User: What is the target, and where does the binder sit on it?

Reply: It is a bacterial glyoxalase/fosfomycin resistance/dioxygenase domain-containing protein, possibly just one domain of it. The binder, an antibody Fv, sits against a surface of strands and loops that mixes hydrophobic and charged side chains. Structures and outcomes here are computed, so every verdict on binding is a prediction from a modelled interface.

User: The target sequence is: MIIPNLLVTDIEKSLSFYRDILGMELVVLVSPQKDVSFEGNGAGAAFATLEWKNQNNKNNEAQSGGQIMLQTAQSLADELPIYSSENSPTPSGTIYFRGLSPEIILNKVPQNIIVKGPLQQWYGMNELYLRDPDGYIICVGIPIGNAPQ

The starting design is: VH: DVQLQESGPSLVKPSQTLSLTCSVTGDLFSSMVWSWIRKFPGNRLEYMGFVLMFNITGYNPSLKSRISITRDTSKNQYYLDLNSVTTEDTATYYCANSPVRYWGQGTLVTVSA VL: DIVLTQSPATLSVTPGNSVSLSCRASQSISKSLHWYQQKSHESPRLLIKYADERESGIPSRFSGSGSGTDFTLSINSVETEDFGMYFCQQRSKSLFTFGGGTKLEIK

Backbone model:
């Protein structure tokens, strides 16, 4: 299992994208003083974890999805001093969230953050590419035909 | 599939330490927040505390001096230690994640002389 | 601590009828109120998150409403599989608290 930890400028802005547009679930918020919260808008937070859950309609068991971590520059530098508290995000790759249909979220997506799509790709995926508040490129995609796994 | 399973003794004597293990099996995408909750006779639920993936913990103030929640990521397990138990600690103990979305089956622990 | 008071303690209903379960918070918790179902010999199951958002896989006959201090879980056309305990839970503070529960039973 791999969990990306993204340097972000403002966790509240990141939550408006990952939770409110993409529909990820907030798992935890941590303040610079290490106060823990499991709900909130992320104002003043230093760290957040979100998770992606796949639907399971057969036996009501939870199906694990993916997780993402968000961290401010100061918090990251405090944990890993090789980094500077003055660092800014410099995205150079994409993160692909498998299992979210572009059509389900499209009505929540501002037009100006759409980088590409929605489109059907030659490799059998329906995809939408979005820009997050810090410039990270996020793809959401689902297999064409919407078949259950 | 992620599954949570509690294990440990079903009977503990007063003044001893209650020690429980939560084993996680299946998918490696399990939550970063691990919880213990207990259900008393009479159906009252009490959130006992949590441990995060970086060993940050938070405990119910009523238990703070007696409780310890720890984890072993190499075994995919986390643990509850409750010191100095009394008959009032008799309950069904649950482990959970996210932090209270997914629950184990529960294990009944009776504290009796 | 935030105290959650559930009423009624027991609610008897004939299958096919609709019911409403109440949860009151001792202070405002905005929409940080969540509903759980626990059937006999089972673990609690999350039904409704954030007062009114149905969890994935939960039948549409379950719905939630409220904000602040007063919250309601509604079940339209109760089915025999719905009988059991229902708990509300707040997550406004890192120390979670649960209501005392409402038992839903066959009339």
């Amino acid at each position: 299992m791999i969990i990306p930890n993204l340097l972000v400028t403002d966790i509240e802005k990141s939550l408006s994208f990952y939770r409110d547009i993409l529909g990820m679930e907030l798992v935890v918020l941590v303040s610079p003083q290490k106060d823990v919260s499991f709900e909130g808008n992320g104002a003043g937070a230093a760290f957040a974890t979100l998770e992606w859950k796949n639907q399971n309609n057969k036996n009501n068991e939870a199906q694990s999805g993916g997780q993402i971590m968000l961290q401010t520059a100061q918090s990251l530098a405090d944990e890993l001093p090789i980094y500077s508290s003055e660092n800014s995000p410099t995205p150079s790759g994409t993160i692909y969230f498998r299992g979210l249909s572009p059509e389900i979220i499209l009505n929540k997506v501002p037009q100006n953050i759409i980088v590409k799509g929605p489109l059907q790709q030659w490799y059998g995926m329906n995809e939408l590419y979005l820009r997050d508040p810090d410039g990270y490129i996020i793809c959401v995609g689902i297999p064409i035909g919407n078949a259950p796994q | 599939d992620v599954q949570l399973q509690e294990s440990g003794p079903s009977l503990v004597k007063p003044s001893q330490t209650l020690s429980l293990t939560c084993s996680v099996t299946g998918d490696l995408f399990s939550s970063m927040v691990w919880s213990w909750i207990r259900k008393f006779p009479g159906n009252r639920l009490e959130y006992m505390g949590f441990v995060l993936m970086f060993n940050i913990t938070g405990y119910n103030p009523s238990l703070k001096s007696r409780i310890s929640i720890t984890r072993d990521t190499s075994k995919n397990q986390y643990y509850l230690d409750l010191n100095s138990v009394t008959t009032e600690d008799t309950a069904t103990y649950y482990c959970a994640n996210s932090p209270v979305r997914y629950w184990g089956q529960g294990t009944l622990v009776t504290v009796s002389a | 601590d935030i105290v959650l008071t559930q009423s009624p303690a027991t609610l008897s209903v004939t299958p096919g009828n609709s019911v409403s379960l109440s949860c009151r918070a001792s202070q405002s918790i905005s929409k940080s109120l969540h509903w759980y179902q626990q059937k006999s010999h089972e673990s609690p199951r999350l039904l409704i998150k954030y007062a009114d958002e149905r969890e994935s896989g939960i039948p549409s006959r379950f719905s939630g409403s409220g904000s602040g201090t007063d919250f309601t879980l509604s079940i339209n056309s109760v089915e025999t599989e719905d009988f059991g305990m229902y708990f509300c839970q707040q997550r406004s503070k890192s120390l979670f608290t649960f209501g005392g529960g409402t038992k839903l039973e066959i009339k």

How are residues named?

Reply: Numbering is sequential along each chain, not an antibody scheme. Binder residues carry VH or VL; all others belong to the target.

User: The first candidate swaps VH Met53 to Arg, VH Phe54 to Trp and VH Ile56 to Leu in CDR-H2. The methionine has no steady contact, the phenylalanine grazes Met69, and the isoleucine grazes Val36. What happens?

Reply: Computed binding goes up sharply, making this the running best. The pose shifts. VH Arg53 packs on Phe47 and forms a salt bridge with Glu79, VH Trp54 lies against Val30, Phe47 and Glu79 and hydrogen-bonds to that glutamate, and VH Leu56 meets Lys34. The loop probably benefits from covering hydrophobic surface while satisfying an acid, though no single swap can take the credit.

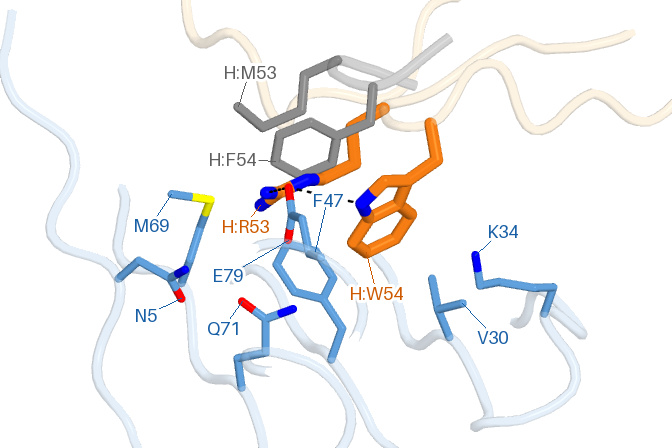
VH Phe54 to Trp and VH Met53 to Arg near Val30, Phe47 and Glu79, with old side chains gray, new ones orange and target residues blue. Here and below, any dashes link polar atoms that lie close in one sampled model; a bond that most other predictions lack is treated as absent in the text.

User: What about VH Leu28 to Met with VL Ser56 to Thr? The leucine brushes Met1, and the serine brushes Lys53 and Ala62.

Reply: The pair is predicted to be harmless, without displacing the running best. VL Thr56 packs on Lys53, while VH Asp27 loses Met1. These small changes may cancel.

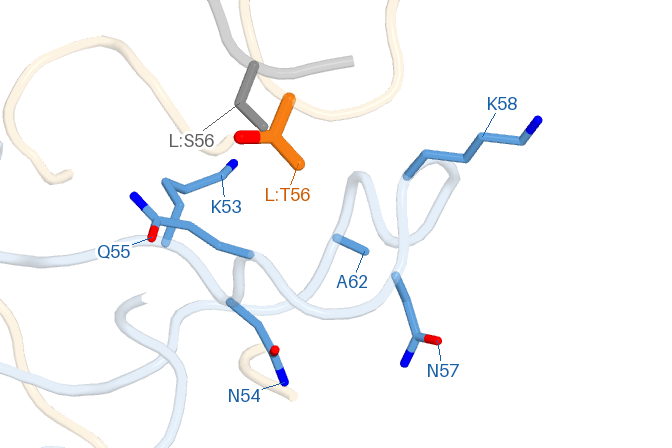
VL Ser56 to Thr near Lys53 and Ala62.

User: And VH Ser31 to Ala with VH Trp54 to Tyr? The serine lightly touches Val28, Thr49 and Gln67; the tryptophan holds Val30, Phe47 and Glu79.

Reply: This is predicted to destabilize the complex. VH Tyr54 keeps the Glu79 contacts but loses Val30 and Phe47, and VH Ala31 only skims Gln67. The smaller ring probably cannot span the patch, although the alanine may contribute.

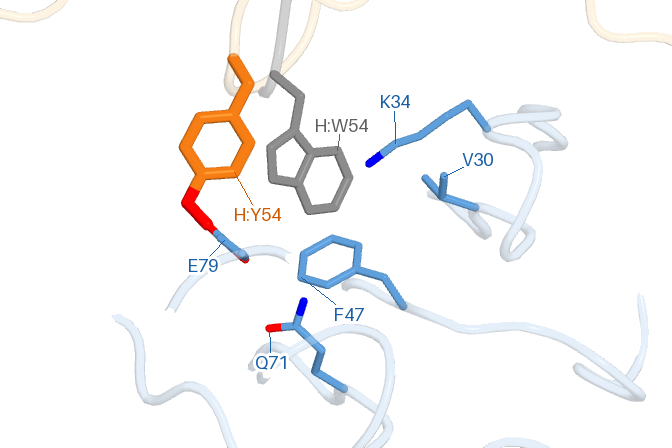
VH Trp54 to Tyr near Val30, Phe47 and Glu79.

User: VH Pro99 in CDR-H3 rests on Phe38. How does VH Pro99 to Lys fare?

Reply: Computed binding goes down. The lysine forms a salt bridge with Glu25 and a hydrogen bond to the Leu26 backbone, but leaves Phe38. The pose shifts, pulling VH Val33 off Val28 and VH Arg53 off Phe47. The new charge pair apparently cannot replace the fit that the compact, rigid proline allows.

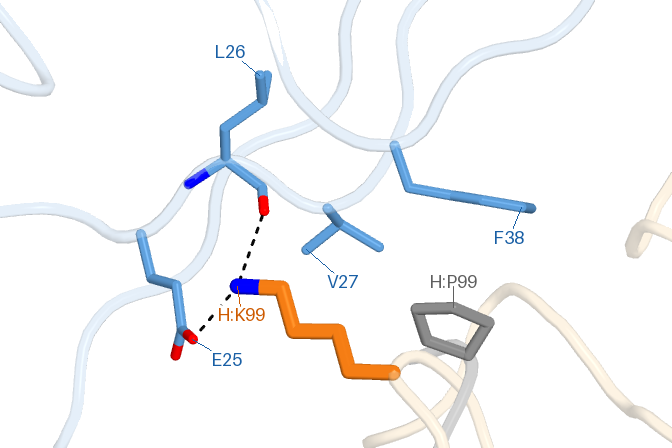
VH Pro99 to Lys near Glu25, Leu26 and Phe38.

User: Take VH Leu28 to Ile, VH Tyr102 to Leu and VL Ser92 to Gly. The tyrosine packs on Lys53, while the leucine grazes Met1 and the serine Glu39.

Reply: The set is predicted to be harmful. Neither new VH residue makes steady contact, and VL Gly92 only skims Ser37 through Glu39. VL Lys93 gains a backbone hydrogen bond with Phe38, but losing the aromatic ring against Lys53 may cost more.

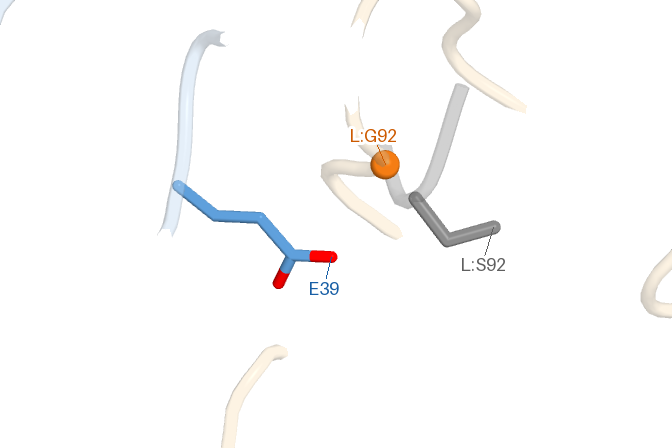
VL Ser92 to Gly near Glu39.

User: What of VH Trp54 to Lys, VH Pro99 to Met and VL Arg91 to Glu? These residues pack on the Phe47 patch, Phe38 and Glu39, respectively.

Reply: Computed binding drops steeply. No reliable pose emerges, so new contacts cannot be read. Removing two packing rings while placing an acid near Glu39 is a plausible cause.

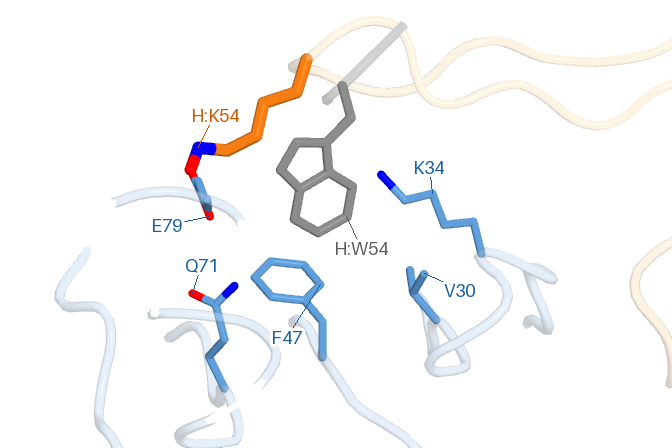
VH Trp54 to Lys near Val30, Phe47 and Glu79.

User: VH Leu52 sits against Val36. Does VH Leu52 to Ile matter?

Reply: It is predicted to be harmless, and the running best stands. Isoleucine also packs on Val36, suggesting that either branching pattern fits.

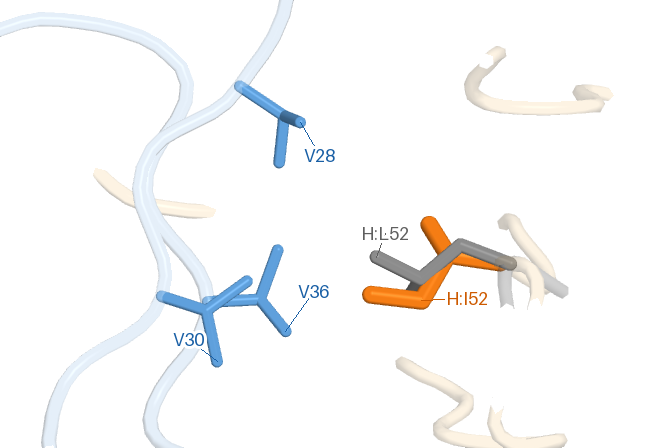
VH Leu52 to Ile near Val28, Val30 and Val36.

User: And VL Ser56 to Ala, where the serine just reaches Lys53 and Ala62?

Reply: Computed binding holds about level, so the swap is not kept. Alanine still grazes Lys53. As with threonine, this peripheral position seems to matter little.

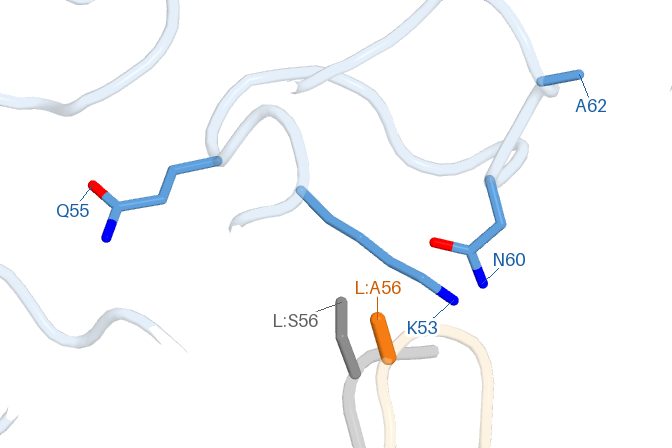
VL Ser56 to Ala near Lys53 and Ala62.

User: Consider VH Ser98 to Lys, VH Pro99 to Phe and VL Glu55 to Tyr. The serine hydrogen-bonds to Glu51, the proline touches Phe38, and the glutamate pairs with Lys53 while lying near Glu25.

Reply: Together they are predicted to destabilize the complex. VH Lys98 forms a salt bridge with Glu51 but sits near the like-charged Lys53. VH Phe99 packs on Val27 and Phe38, and VL Tyr55 has no steady partner. The pose shifts and VH Arg53 loses both Phe47 and Glu79, so extra bulk in CDR-H3 may pry CDR-H2 loose.

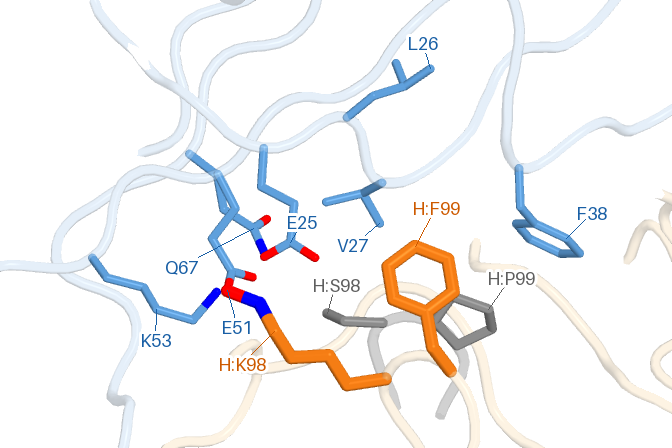
VH Ser98 to Lys and VH Pro99 to Phe near Val27, Phe38, Glu51 and Lys53.

User: What about VH Val33 to Thr and VH Leu56 to Glu? The valine lies on Val28 and Phe38, the leucine on Lys34.

Reply: They are predicted to be very harmful, and the model finds no trustworthy pose. Although glutamate could in principle pair with Lys34, both swaps put polar groups where hydrocarbon packed, which probably suits this surface poorly.

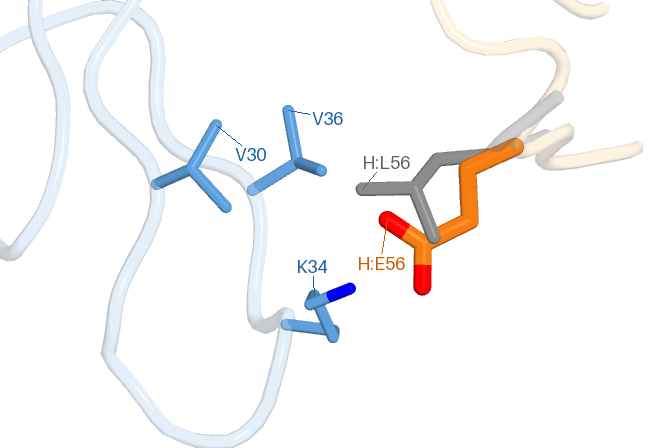
VH Leu56 to Glu near Val30, Lys34 and Val36, with the variant laid onto the earlier design's pose.

User: In CDR-H1, what about VH Asp27 to Ala, VH Leu28 to Tyr and VH Phe29 to Tyr? The aspartate packs on Met1, the leucine grazes it, and the phenylalanine covers Met1, Gly66 and Gln67.

Reply: Computed binding is little changed, and the running best stays. VH Ala27 and VH Tyr29 lose contact, while VH Tyr28 covers Met1, Ile3, Gly66 and Gln67. One ring seems to take over from another.

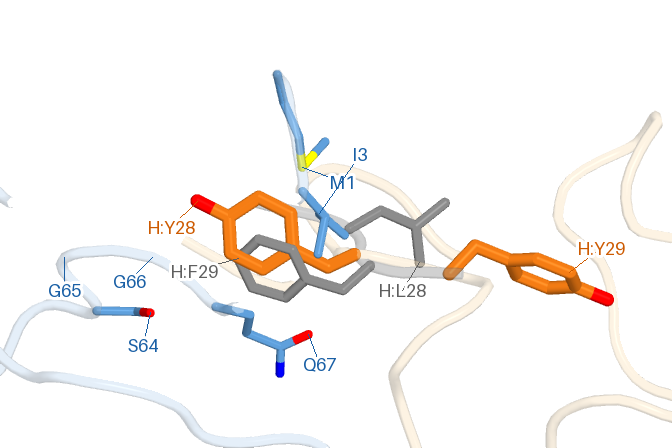
VH Leu28 to Tyr and VH Phe29 to Tyr near Met1, Ile3, Gly66 and Gln67.

User: How about VH Ser31 to Ala, VH Arg53 to Ala and VH Leu56 to Ile? The serine skims Val28, Thr49 and Gln67, the arginine holds Phe47 and Glu79, and the leucine meets Lys34.

Reply: Computed binding goes down. Neither alanine makes steady contact, and VH Ile56 only brushes Val30 and Val36. VH Trp54 also stops packing on Val30 and Glu79, suggesting that its neighbors help seat it.

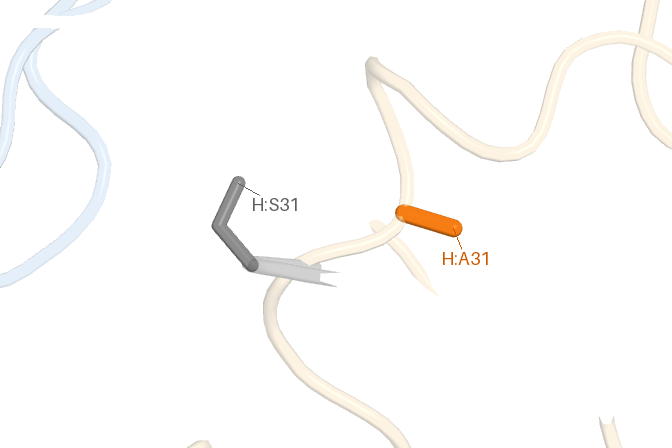
VH Ser31 to Ala, with the old binder laid onto the new pose and no target residue close enough to draw.

User: VH Met32 has no steady contact in the running best. What does VH Met32 to Asn do?

Reply: It is predicted to stabilize the complex and is carried forward. The asparagine only lightly touches Val27 and Gln67, but VL Arg91 now packs on Phe38 and VL Lys93 makes a backbone hydrogen bond to it. The benefit may be indirect, with a shorter polar side chain letting the Fv settle.

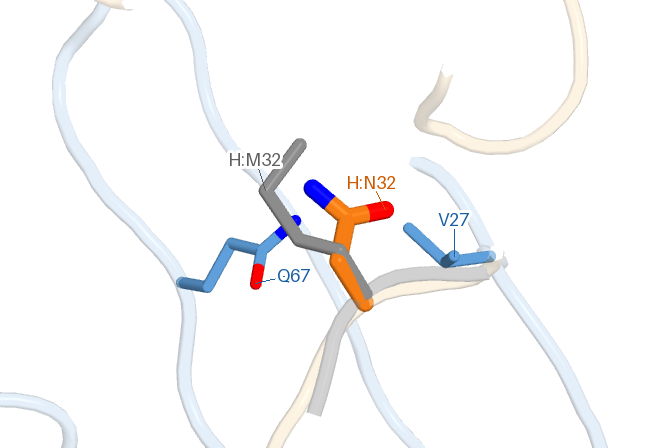
VH Met32 to Asn near Val27 and Gln67.

User: Take VH Pro99 to Lys with VL Ser92 to Lys and VL Lys93 to Glu. The proline packs on Phe38, the serine grazes Phe38 and Glu39, and the lysine's backbone hydrogen-bonds to both.

Reply: This candidate is predicted to be harmful. VH Lys99 again trades Phe38 for a Glu25 salt bridge, VL Lys92 skims Glu39, and VL Glu93 loses contact. VH Ser98 and VH Tyr102 lose hydrogen bonds to Glu51. Given the earlier single swap, replacing the proline probably accounts for part of the loss.

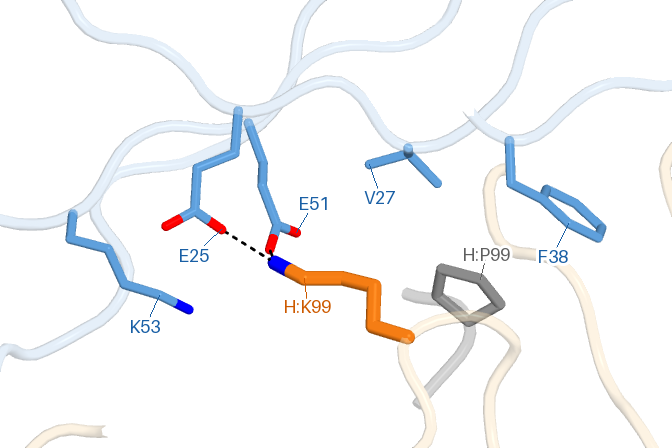
VH Pro99 to Lys near Glu25, Phe38 and Glu51.

User: And VH Phe29 to Val, VL Asp52 to Ser and VL Ser92 to Lys? The first two currently lack steady contacts, and the serine brushes Phe38 and Glu39.

Reply: Computed binding goes up, and all three join the running best. VH Val29 and VL Ser52 remain out of contact, and VL Lys92 only grazes Glu39. VH Asp27 gains a hydrogen bond to Gln67, but other contacts vanish, so the contacts do not explain the result. A more positive VL might suit the nearby glutamates.

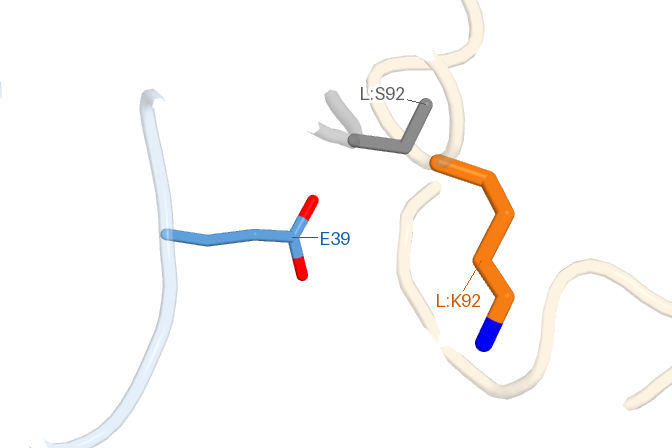
VL Ser92 to Lys near Glu39.

User: In CDR-L3, what about VL Arg91 to Asn and VL Phe96 to Met? The arginine now just reaches Glu39, and the phenylalanine packs on Phe38.

Reply: The pair is predicted to be helpful and becomes the running best. VL Asn91 hydrogen-bonds to the Phe38 backbone and packs on Glu39, while VL Met96 keeps the Phe38 contact. VL Lys92 now forms a salt bridge with Glu39, and VH Arg53 adds Met69. The short amide and flexible methionine may together fit this target loop more closely.

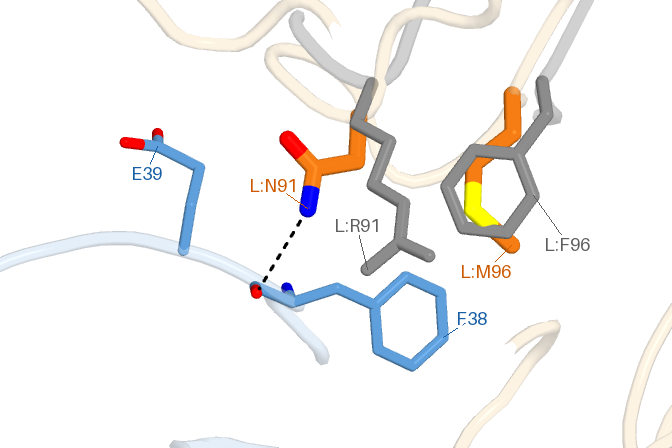
VL Arg91 to Asn and VL Phe96 to Met near Phe38 and Glu39.

User: What about VH Trp54 to Gly, VL Lys93 to Glu and VL Met96 to Phe? The tryptophan holds Val30, Phe47 and Glu79, the lysine has no steady partner, and the methionine touches Phe38.

Reply: They are predicted to destabilize the complex greatly. VH Gly54 and VL Glu93 make no steady contact, VL Phe96 still packs on Phe38, and VL Tyr50 loses Glu39. Stripping away the tryptophan's packing and hydrogen bond is the likeliest cause, though it is not isolated here.

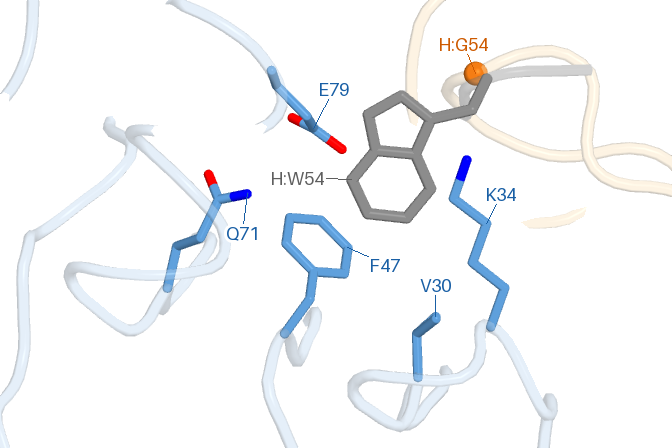
VH Trp54 to Gly near Val30, Phe47 and Glu79.

User: Which design is best overall?

Reply: The one that adds VL Asn91 and VL Met96 to the swaps kept earlier: VH Val29, VH Asn32, VH Arg53, VH Trp54, VH Leu56, VL Ser52 and VL Lys92. Its computed binding is far above the start's, with a confidently modelled interface.

Its sequence is: VH: DVQLQESGPSLVKPSQTLSLTCSVTGDLVSSNVWSWIRKFPGNRLEYMGFVLRWNLTGYNPSLKSRISITRDTSKNQYYLDLNSVTTEDTATYYCANSPVRYWGQGTLVTVSA VL: DIVLTQSPATLSVTPGNSVSLSCRASQSISKSLHWYQQKSHESPRLLIKYASERESGIPSRFSGSGSGTDFTLSINSVETEDFGMYFCQQNKKSLMTFGGGTKLEIK

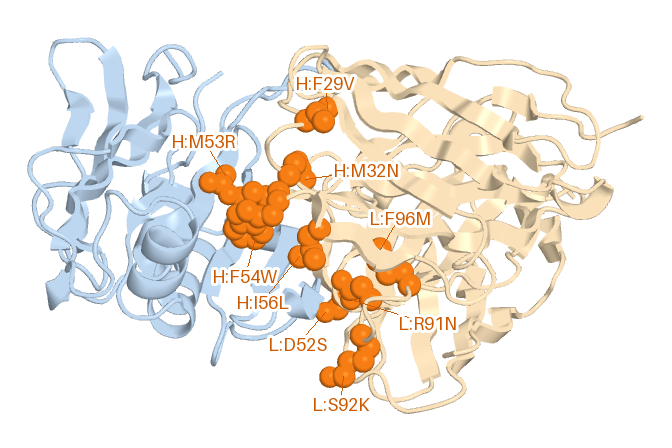
The whole final complex, with the target pale blue, the binder pale orange and side chains that differ from the start as orange spheres.

User: What does this target want from a binder?

Reply: The predictions favor a large aromatic hydrogen-bond donor at VH 54 to span Val30, Phe47 and Glu79, beside a long cation at VH 53 that pairs with Glu79. They favor hydrophobic side chains at VH 33, 50, 52 and 56 over the surface around Val28, Val36 and Phe38, with VH Pro99 and VL Met96 also against Phe38. Short polar residues suit VH 32 and VL 91. The glutamates get positive partners: VL Lys92 for Glu39, VL Lys49 for Glu25, and VH Arg101 for Glu25 and Glu51. VL 56 and VH 27 to 29 appear more tolerant.

The predictions argue against shrinking VH 53 or 54, replacing VH Pro99, and giving up packing for a new salt bridge. Acids near Glu39 and polar groups on the hydrophobic surface also look unfavorable, though that evidence comes only from combined swaps.